Substitutions in a nanobody against an Actinomycetes SnoaL-like domain-containing protein

Target sequence: MTDTTLPSRDQMRDTVERYLAAISDGTPDQIADLYAPDATVEDPAGTAPHEGRDAIVDFYRPLSVLDRRTRLKDFRATGYTAAFRFEVDVLVPGRCITTAPIDVMTFDASGRITSMRAIWSSEDVHIQDTDQSKEAQ

Starting nanobody (VHH) sequence: QVQLVESGGGLVQAGGTLKLSCAASGSISIIAEMAWYRQAPGKQRELVASIDIDGTTYYADSVKGRFTISKDNAENTLYLRMNSLKPEDTAVYYCKAIELRAVGFDDYWGQGTQVTVSS

The two are predicted to dock like this:
Amino acid sequence: MTDTTLPSRDQMRDTVERYLAAISDGTPDQIADLYAPDATVEDPAGTAPHEGRDAIVDFYRPLSVLDRRTRLKDFRATGYTAAFRFEVDVLVPGRCITTAPIDVMTFDASGRITSMRAIWSSEDVHIQDTDQSKEAQ
Amino acid sequence: QVQLVESGGGLVQAGGTLKLSCAASGSISIIAEMAWYRQAPGKQRELVASIDIDGTTYYADSVKGRFTISKDNAENTLYLRMNSLKPEDTAVYYCKAIELRAVGFDDYWGQGTQVTVSS
Repeated sequence: MTDTTLPSRDQMRDTVERYLAAISDGTPDQIADLYAPDATVEDPAGTAPHEGRDAIVDFYRPLSVLDRRTRLKDFRATGYTAAFRFEVDVLVPGRCITTAPIDVMTFDASGRITSMRAIWSSEDVHIQDTDQSKEAQ
Repeated sequence: QVQLVESGGGLVQAGGTLKLSCAASGSISIIAEMAWYRQAPGKQRELVASIDIDGTTYYADSVKGRFTISKDNAENTLYLRMNSLKPEDTAVYYCKAIELRAVGFDDYWGQGTQVTVSS
């Protein structure tokens, strides 16, 4: 007998893929729409959580002015929990800043994110020149 | 949330030296880059120097060879040593930090410190 109160693995994978797409090309509101109303975000894991829709929209708001893209690298899921390894590139004048976090998300039965904890540190950051010298602006 | 406080500005004669400091405090954060900007009266704010998480530095052409940016990671403090100061270096100097997040980043600015170079 399957537990009908759990999200399926396919639902969790789909939400993660939509999340990364929204991180790349979405608005803060579109990202927040993937979260349950009372969801929490910790970034990095262990810091004070952002709780509820308004706080989550505010947390993602700085993305709206950035040139960014994402890549999913690995995905695991069990029960109502998924962990995934991914990369985020942010292109700024003369540089590309790449972070490589592992996120742990929990989900409700409809596949909405109920919690997200980003696991990363400065060791998971890479900055690469894009062949232009940085000059005073 | 990161908070930035500049100090070390003041009045100095041309040819003189000043050392600016910017103390960063606040939440647990990963800083991708810190920078000094300046704004002279009637001009737009301009980048003076920057230093990234890897220690890579950049300088505006107008200050190369005269200014040195450095960072003390243990104290979360950014420095700008300014030698051979000229009247055209007169400006409010602002500290900027780029705080990384797992996805993206955010910018923080200090309130500025006045540097005045007399002839």

The site on this SnoaL-like protein was largely hydrophobic. Target helices supplied I23, F59, Y60, P62 and L63, strands supplied F86, V88, V90, V92, I97, V125 and I127, and loops added P44, L66, P101 and W120, with polar groups at D43, R95, T99, S121 and S122. The nanobody engaged it mainly through CDR3 residues 100 to 106, supported by CDR1 around residue 30 and CDR2 around residue 53. Numbering runs sequentially along each chain and follows no antibody scheme.

All structures and binding outcomes here were computed, and none was measured. Each step applied several substitutions to the template, meaning the best design up to that point.

Step 1 made A102G, V103L and G104S in CDR3. Binder A102 had hydrogen-bonded through its backbone to target D43 and T99 while resting against P101 and W120. V103 had sat among target I23, Y60, F86 and V88, and G104 had made only glancing contacts. Against the template, predicted binding was weaker. G102 lost the hydrogen bonds, L103 traded target Y60 and F86 for L63, and S104 met target P62 and L63. Binder R101 and D106 also lost their contacts, suggesting that the whole loop had seated less well.

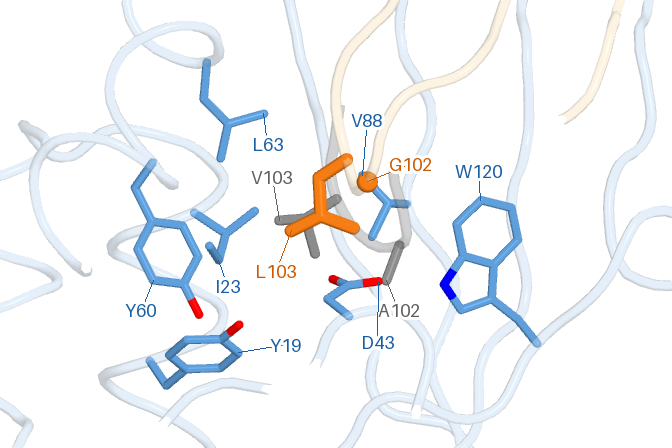
Binder V103L and A102G, with old side chains in gray, new ones in orange, and target residues including I23, D43, Y60 and W120 in blue. In every panel, a dashed line is a polar contact in that particular model; the discussion ignores those that don't recur across predictions.

Step 2 combined D54Y in CDR2 with L100F and R101V in CDR3. D54 had no lasting partner, L100 had touched target I97, W120 and V125, and R101 had lain against target F59 and hydrogen-bonded to its backbone. Introducing these left predicted affinity about the same, and the template stood. Y54 reached target S122 and the V125 backbone, F100 kept only target I97, and V101 touched target D43 and F59. The nanobody shifted, with its I31 replacing I30 against target W120 and S121, so gains and losses may have cancelled.

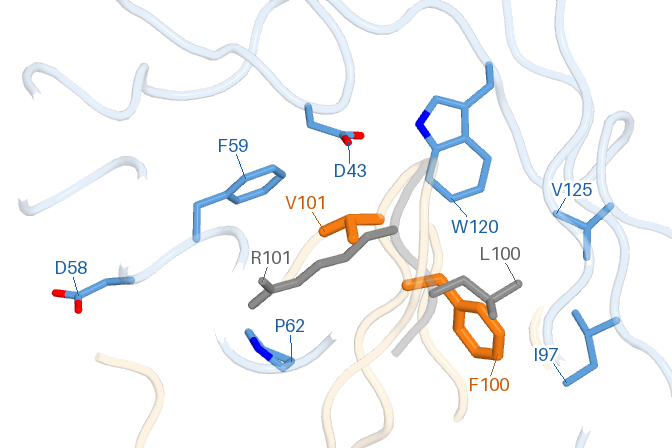
Binder R101V and L100F beside target D43, F59, I97, W120 and V125.

Step 3 paired D52G, at a CDR2 residue that had grazed target R95 and I127, with A102K, at the alanine against target P101 and W120. Bearing these, the nanobody was predicted to bind less strongly. G52 made no steady contact, whereas K102 formed salt bridges with target D43 and D103, a hydrogen bond to Y19 and extensive packing. However, the alanine's backbone hydrogen bonds were gone, binder V103 lost target F86, and binder Y58 left target K134. Burying a long, charged side chain may have cost more than its contacts returned, although D52G could share the blame.

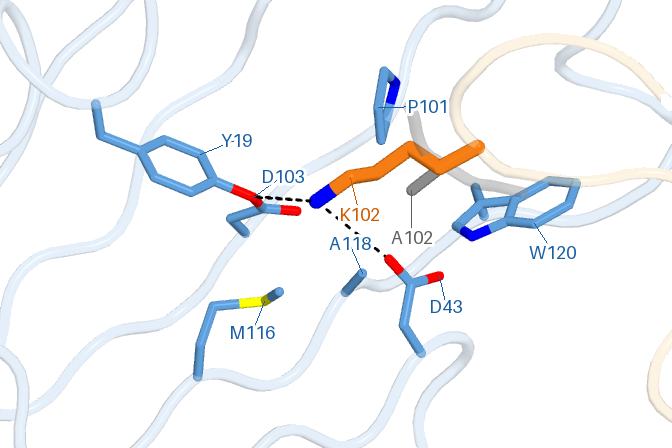
Binder A102K among target Y19, D43, P101, D103 and W120.

Step 4 tried Y58W, at a CDR2 tyrosine lying on target K134, and R101I, at the arginine on target F59. The variant was a comparable predicted hit to the template and was not adopted. W58 merely brushed target E135, and I101 stayed against target F59 without the hydrogen bond. Neither that bond nor the tyrosine's packing therefore seemed essential.

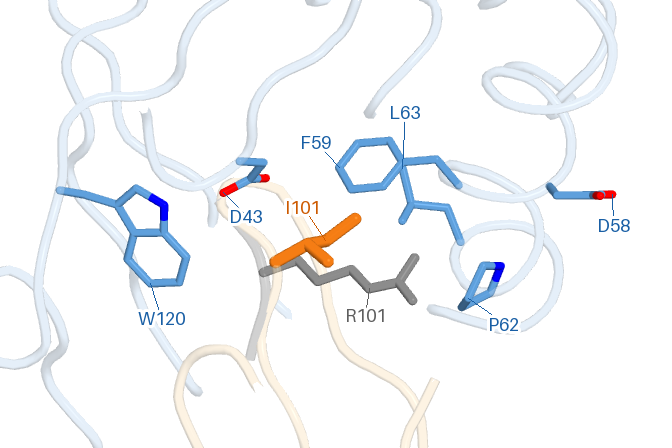
Binder R101I near target D43, F59, P62 and L63.

Step 5 introduced I53Y, R101F and F105W. I53 had touched target S122, R101 target F59, and F105 the target patch of L66, V90 and V92. Set against the template, modelled binding was equivalent, so nothing was carried forward. Y53 bonded to the target V125 backbone and met I127, F101 spread over target F59, P62 and L63, and W105 covered the same patch as before. Binder Y58 lost target K134. The extra aromatic surface apparently brought no net benefit.

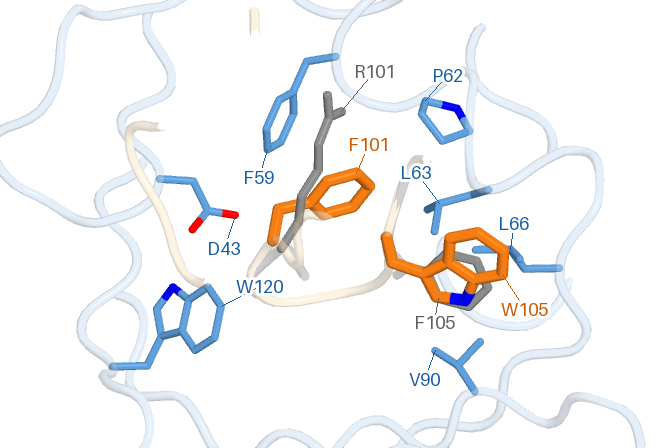
Binder F105W and R101F with target F59, P62, L63, L66 and V90.

Step 6 made S29F, at a CDR1 serine with no steady contact, and F105I, at the phenylalanine on target L66, V90 and V92. Introducing the pair raised predicted affinity, and this became the template. F29 settled on target P44, while I105 kept target L66 and V90 but released V92. Aromatic rings stack well on proline, which made F29 a plausible source of the gain, though the two substitutions were not tested separately.

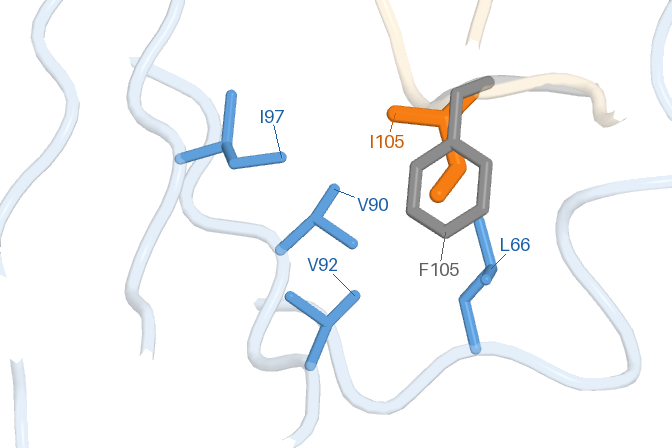
Binder F105I beside target L66, V90, V92 and I97.

Step 7 brought in A32N, Y58I and A102W. A32 had skimmed target I127, Y58 by now had no steady partner, and A102 still held target D43, T99, P101 and W120. With these substitutions, the nanobody was expected to bind far less strongly. It could not be placed reliably, so there were no new contacts to read. Taken with the glycine and lysine variants, the result suggested that position 102 occupied a space suited to alanine, which tryptophan would overfill.

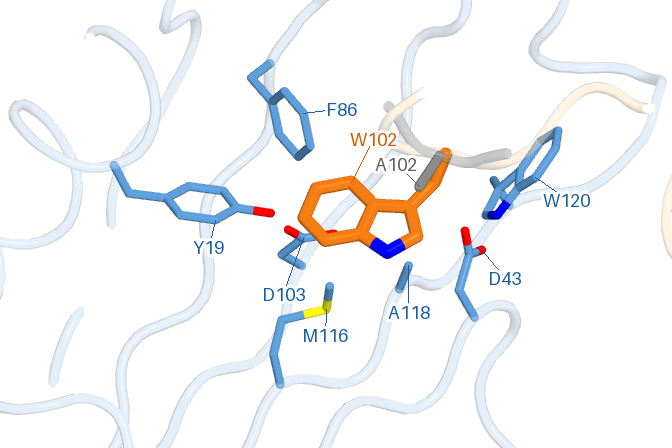
Binder A102W laid onto the earlier design's pose, with target Y19, D43, F86 and W120.

Step 8 tested I30Q and I105M. I30 had rested on target W120, S121 and S122, and I105 on target L66 and V90. The result was a computed hit comparable to the template, which was retained. Q30 gave up target S121, which binder F29 picked up, and M105 added target I97. Position 105 seemed tolerant of differently shaped hydrophobic side chains.

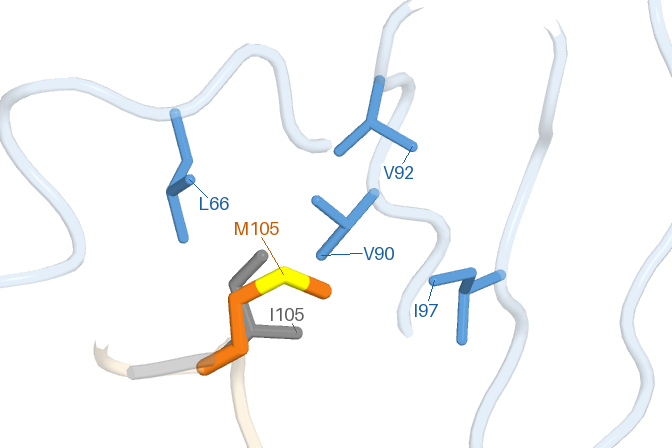
Binder I105M with target L66, V90, V92 and I97.

Step 9 combined D52W, I53L and G104L. In this template D52 had formed a salt bridge with target R95, I53 had only grazed target S122 and I127, and G104 had lain loosely by target L63, L66, V88 and V90. Relative to the template, predicted binding was stronger, and all three were carried forward. W52 covered target R95, I97 and I127, L53 met target V125, and L104 lodged against target Y60, P62 and L63. The new hydrophobic packing probably outweighed the polar losses, which also included the salt bridge from binder E33 to target R95 and the bond from binder R101 to target F59.

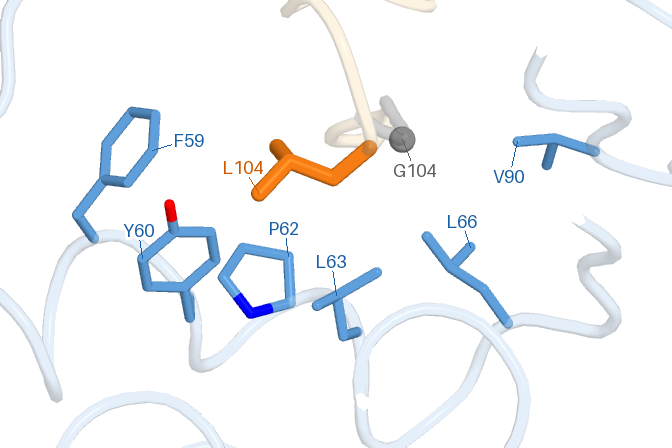
Binder G104L among target F59, Y60, P62, L63 and L66.

Step 10 made L100Y and R101F. L100 had contacted target I97, W120 and V125, and R101 target D43 and F59. Introducing them sharply lowered predicted affinity, and no trustworthy pose emerged. Phenylalanine had been tolerated at each position in earlier variants, so the trouble may have been the tyrosine hydroxyl, or adjacent rings crowding an interface that now held binder W52 and L104.

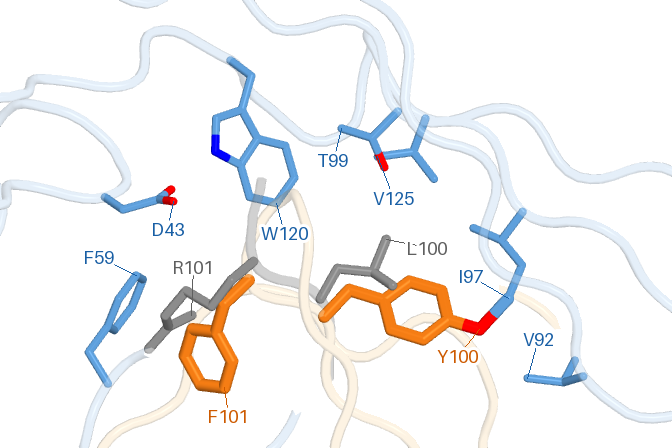
Binder L100Y and R101F with target D43, F59, I97, W120 and V125.

Step 11 tried I30S, Y58K and L104M. I30 had spanned target W120 to S122, Y58 had been free, and L104 had touched target Y60, P62 and L63. Carrying these, the nanobody bound less strongly in the prediction. S30 kept only target W120, K58 found no partner, and binder L100 lost target I97. M104 kept the leucine's contacts and added target F59, so reduced packing at binder positions 30 and 100 seemed the likelier cause, although methionine's flexibility may also have cost something.

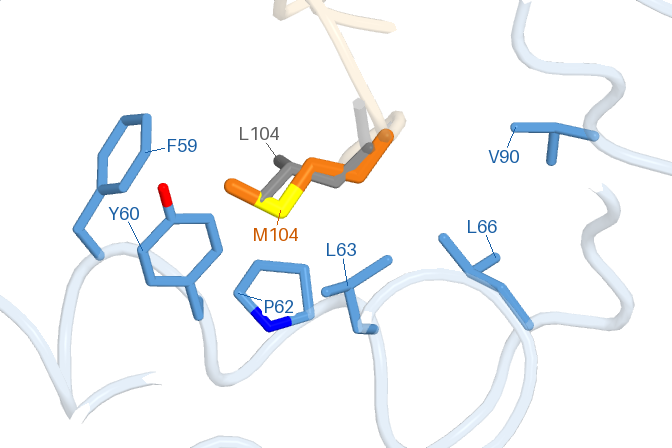
Binder L104M beside target F59, Y60, P62 and L63.

Step 12 introduced D54N, R101I and V103A. D54 had brushed target R95 and I127, R101 had lain on target D43 and F59, and V103 had nestled among target I23, Y60, F86 and V88. The variant was a far weaker predicted hit than the template and had no dependable pose. Since R101I had been tolerated earlier and D54 was peripheral, the likeliest explanation was that alanine left the valine's hydrophobic pocket underfilled.

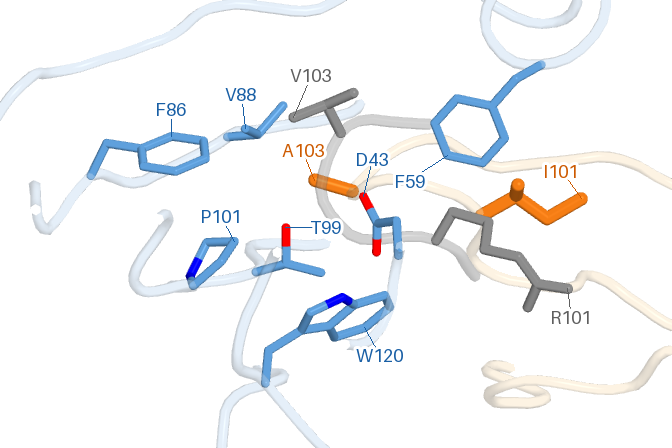
Binder V103A and R101I with target D43, F59, F86 and V88.

Step 13 made F29Y, G55Y and V103I. F29 had touched target P44 and W120, G55 in CDR2 had no steady contact, and V103 had occupied its pocket. Compared with the template, modelled binding was far weaker. Y29 kept target P44 but exchanged W120 for T47, Y55 stayed free, and I103 had the same partners as valine. These contacts did not explain so large a drop. An extra carbon in a tight pocket, or the loss of a glycine that allowed CDR2 to turn, might have been responsible.

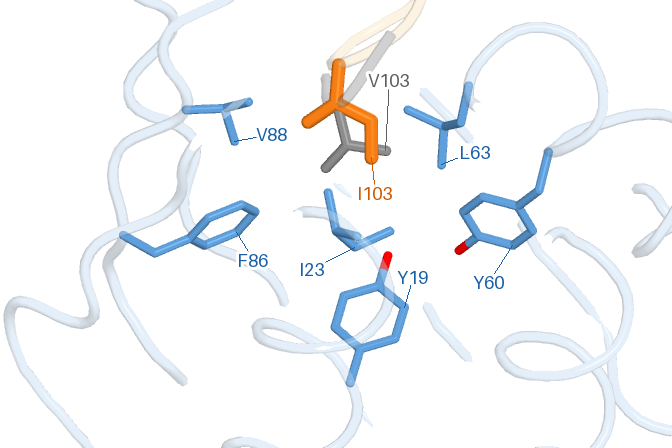
Binder V103I among target I23, Y60, F86 and V88.

Step 14 paired W52I with L100F. W52 had covered target R95, I97 and I127, and L100 target I97, W120 and V125. Introducing the two greatly lowered expected affinity. I52 lost target I97, F100 kept the leucine's partners, and binder E33 regained its salt bridge with target R95. The broad tryptophan face may have been hard to replace, or the ring at 100 may have fitted this template poorly, but the contact changes were modest for such a loss.

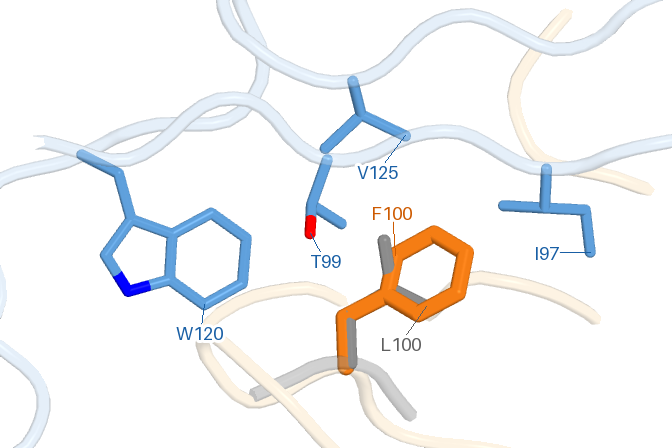
Binder L100F beside target I97, T99, W120 and V125.

Step 15 combined I30V, L100N and D106N. I30 had lain along target W120 to S122, L100 against target I97, W120 and V125, and D106 against target P62. Bearing these, the nanobody was predicted to bind more strongly, and it became the template. V30 kept target W120 and S122, and N106 only skimmed target P62. N100 released target I97 but kept W120 and V125 and hydrogen-bonded to T99, which lost its bond to the backbone of binder A102. Binder T56 gained a hydrogen bond to target R95, while binder R101 left target F59. The new polar pairings may have driven the gain, but no substitution could be credited alone.

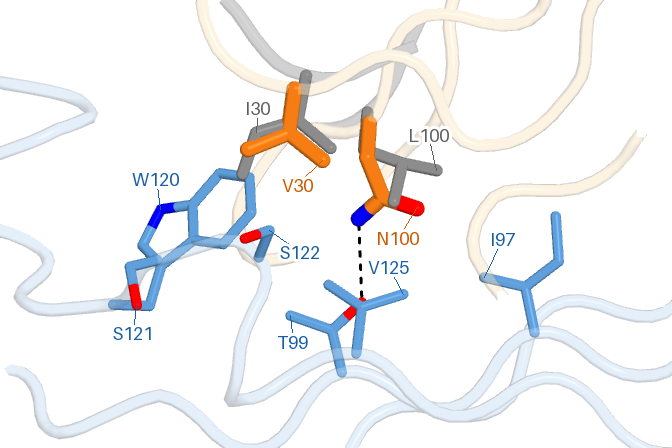
Binder L100N and I30V with target T99, W120, S122 and V125.

Step 16 tested F29Y, V30L and V103G. F29 had touched target P44 and W120, V30 target W120 and S122, and V103 target I23, Y60, F86 and V88. This was a far weaker computed hit than the template, with no reliable placement on the target. Glycine would have emptied the valine's pocket, consistent with the alanine result, although F29Y had also appeared in an earlier large loss.

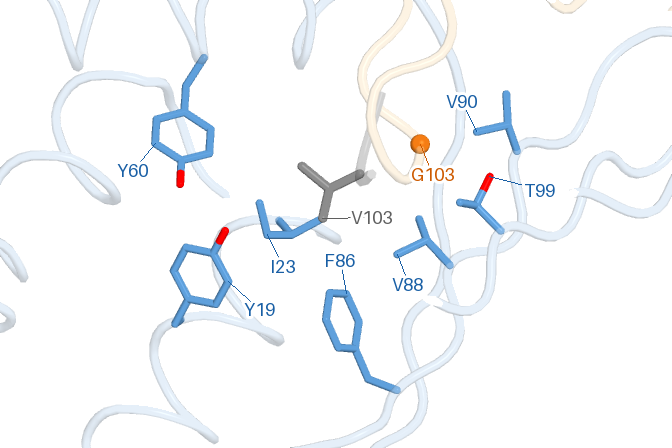
Binder V103G among target I23, Y60, F86 and V88.

Step 17 made Y58S, I98E and I105D. Y58 had been free, I98 in CDR3 had grazed target I97, and I105 had rested on target L66 and V90. Against the template, predicted binding was far weaker, and the pose was too uncertain to interpret. Phenylalanine, tryptophan, isoleucine and methionine had all been accommodated at 105, so the probable cost lay in stripping water from carboxylates beside a nonpolar surface.

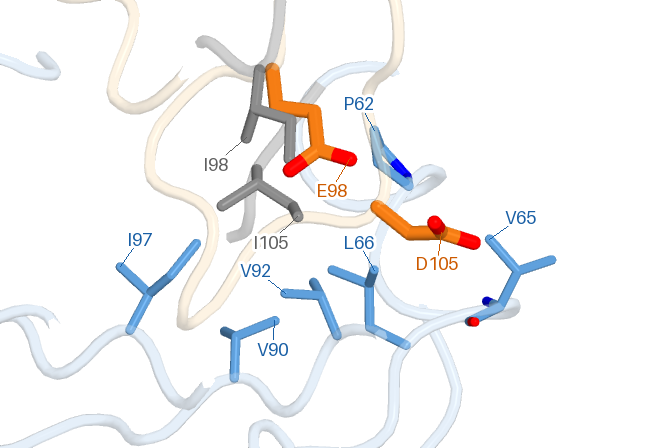
Binder I105D and I98E laid onto the earlier design's pose, with target L66, V90, V92 and I97.

The best design overall came from step 15 and carried S29F, I30V, D52W, I53L, L100N, G104L, F105I and D106N. It was predicted to bind far better than the starting nanobody, with a confidently modelled interface.

Final sequence: QVQLVESGGGLVQAGGTLKLSCAASGSIFVIAEMAWYRQAPGKQRELVASIWLDGTTYYADSVKGRFTISKDNAENTLYLRMNSLKPEDTAVYYCKAIENRAVLINDYWGQGTQVTVSS

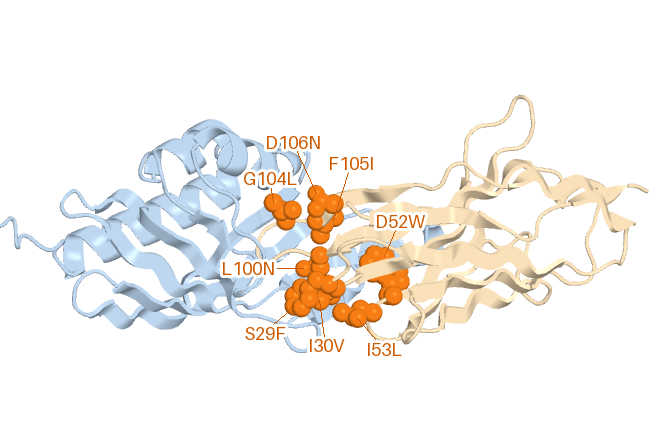
The whole final complex, with the target in pale blue, the binder in pale orange and side chains that differ from the start as orange spheres.

The predictions favored a binder anchored by a closely fitted CDR3. That meant a small alanine at 102 against target P101 and W120, its backbone bonded to target D43, and valine at 103 among target I23, Y60, F86 and V88. Leucine at 104 covered the target helix from F59 to L63, and a hydrophobic residue at 105 covered target L66 and V90. Asparagine at 100 offered a hydrogen bond to target T99, while position 101 appeared more permissive, at least in the starting design.

Around that core, the predictions favored phenylalanine at 29 on target P44 and W120, a branched aliphatic residue at 30 on target W120 and S122, tryptophan at 52 across target V92, R95, I97 and I127, and leucine at 53 on target S122 and V125. Because substitutions came in groups, these individual preferences remained inferences. The changes the predictions disfavored were resizing binder 102 or 103 in either direction, placing acids at 98 and 105, and putting a ring at 100 once the surrounding interface had been filled.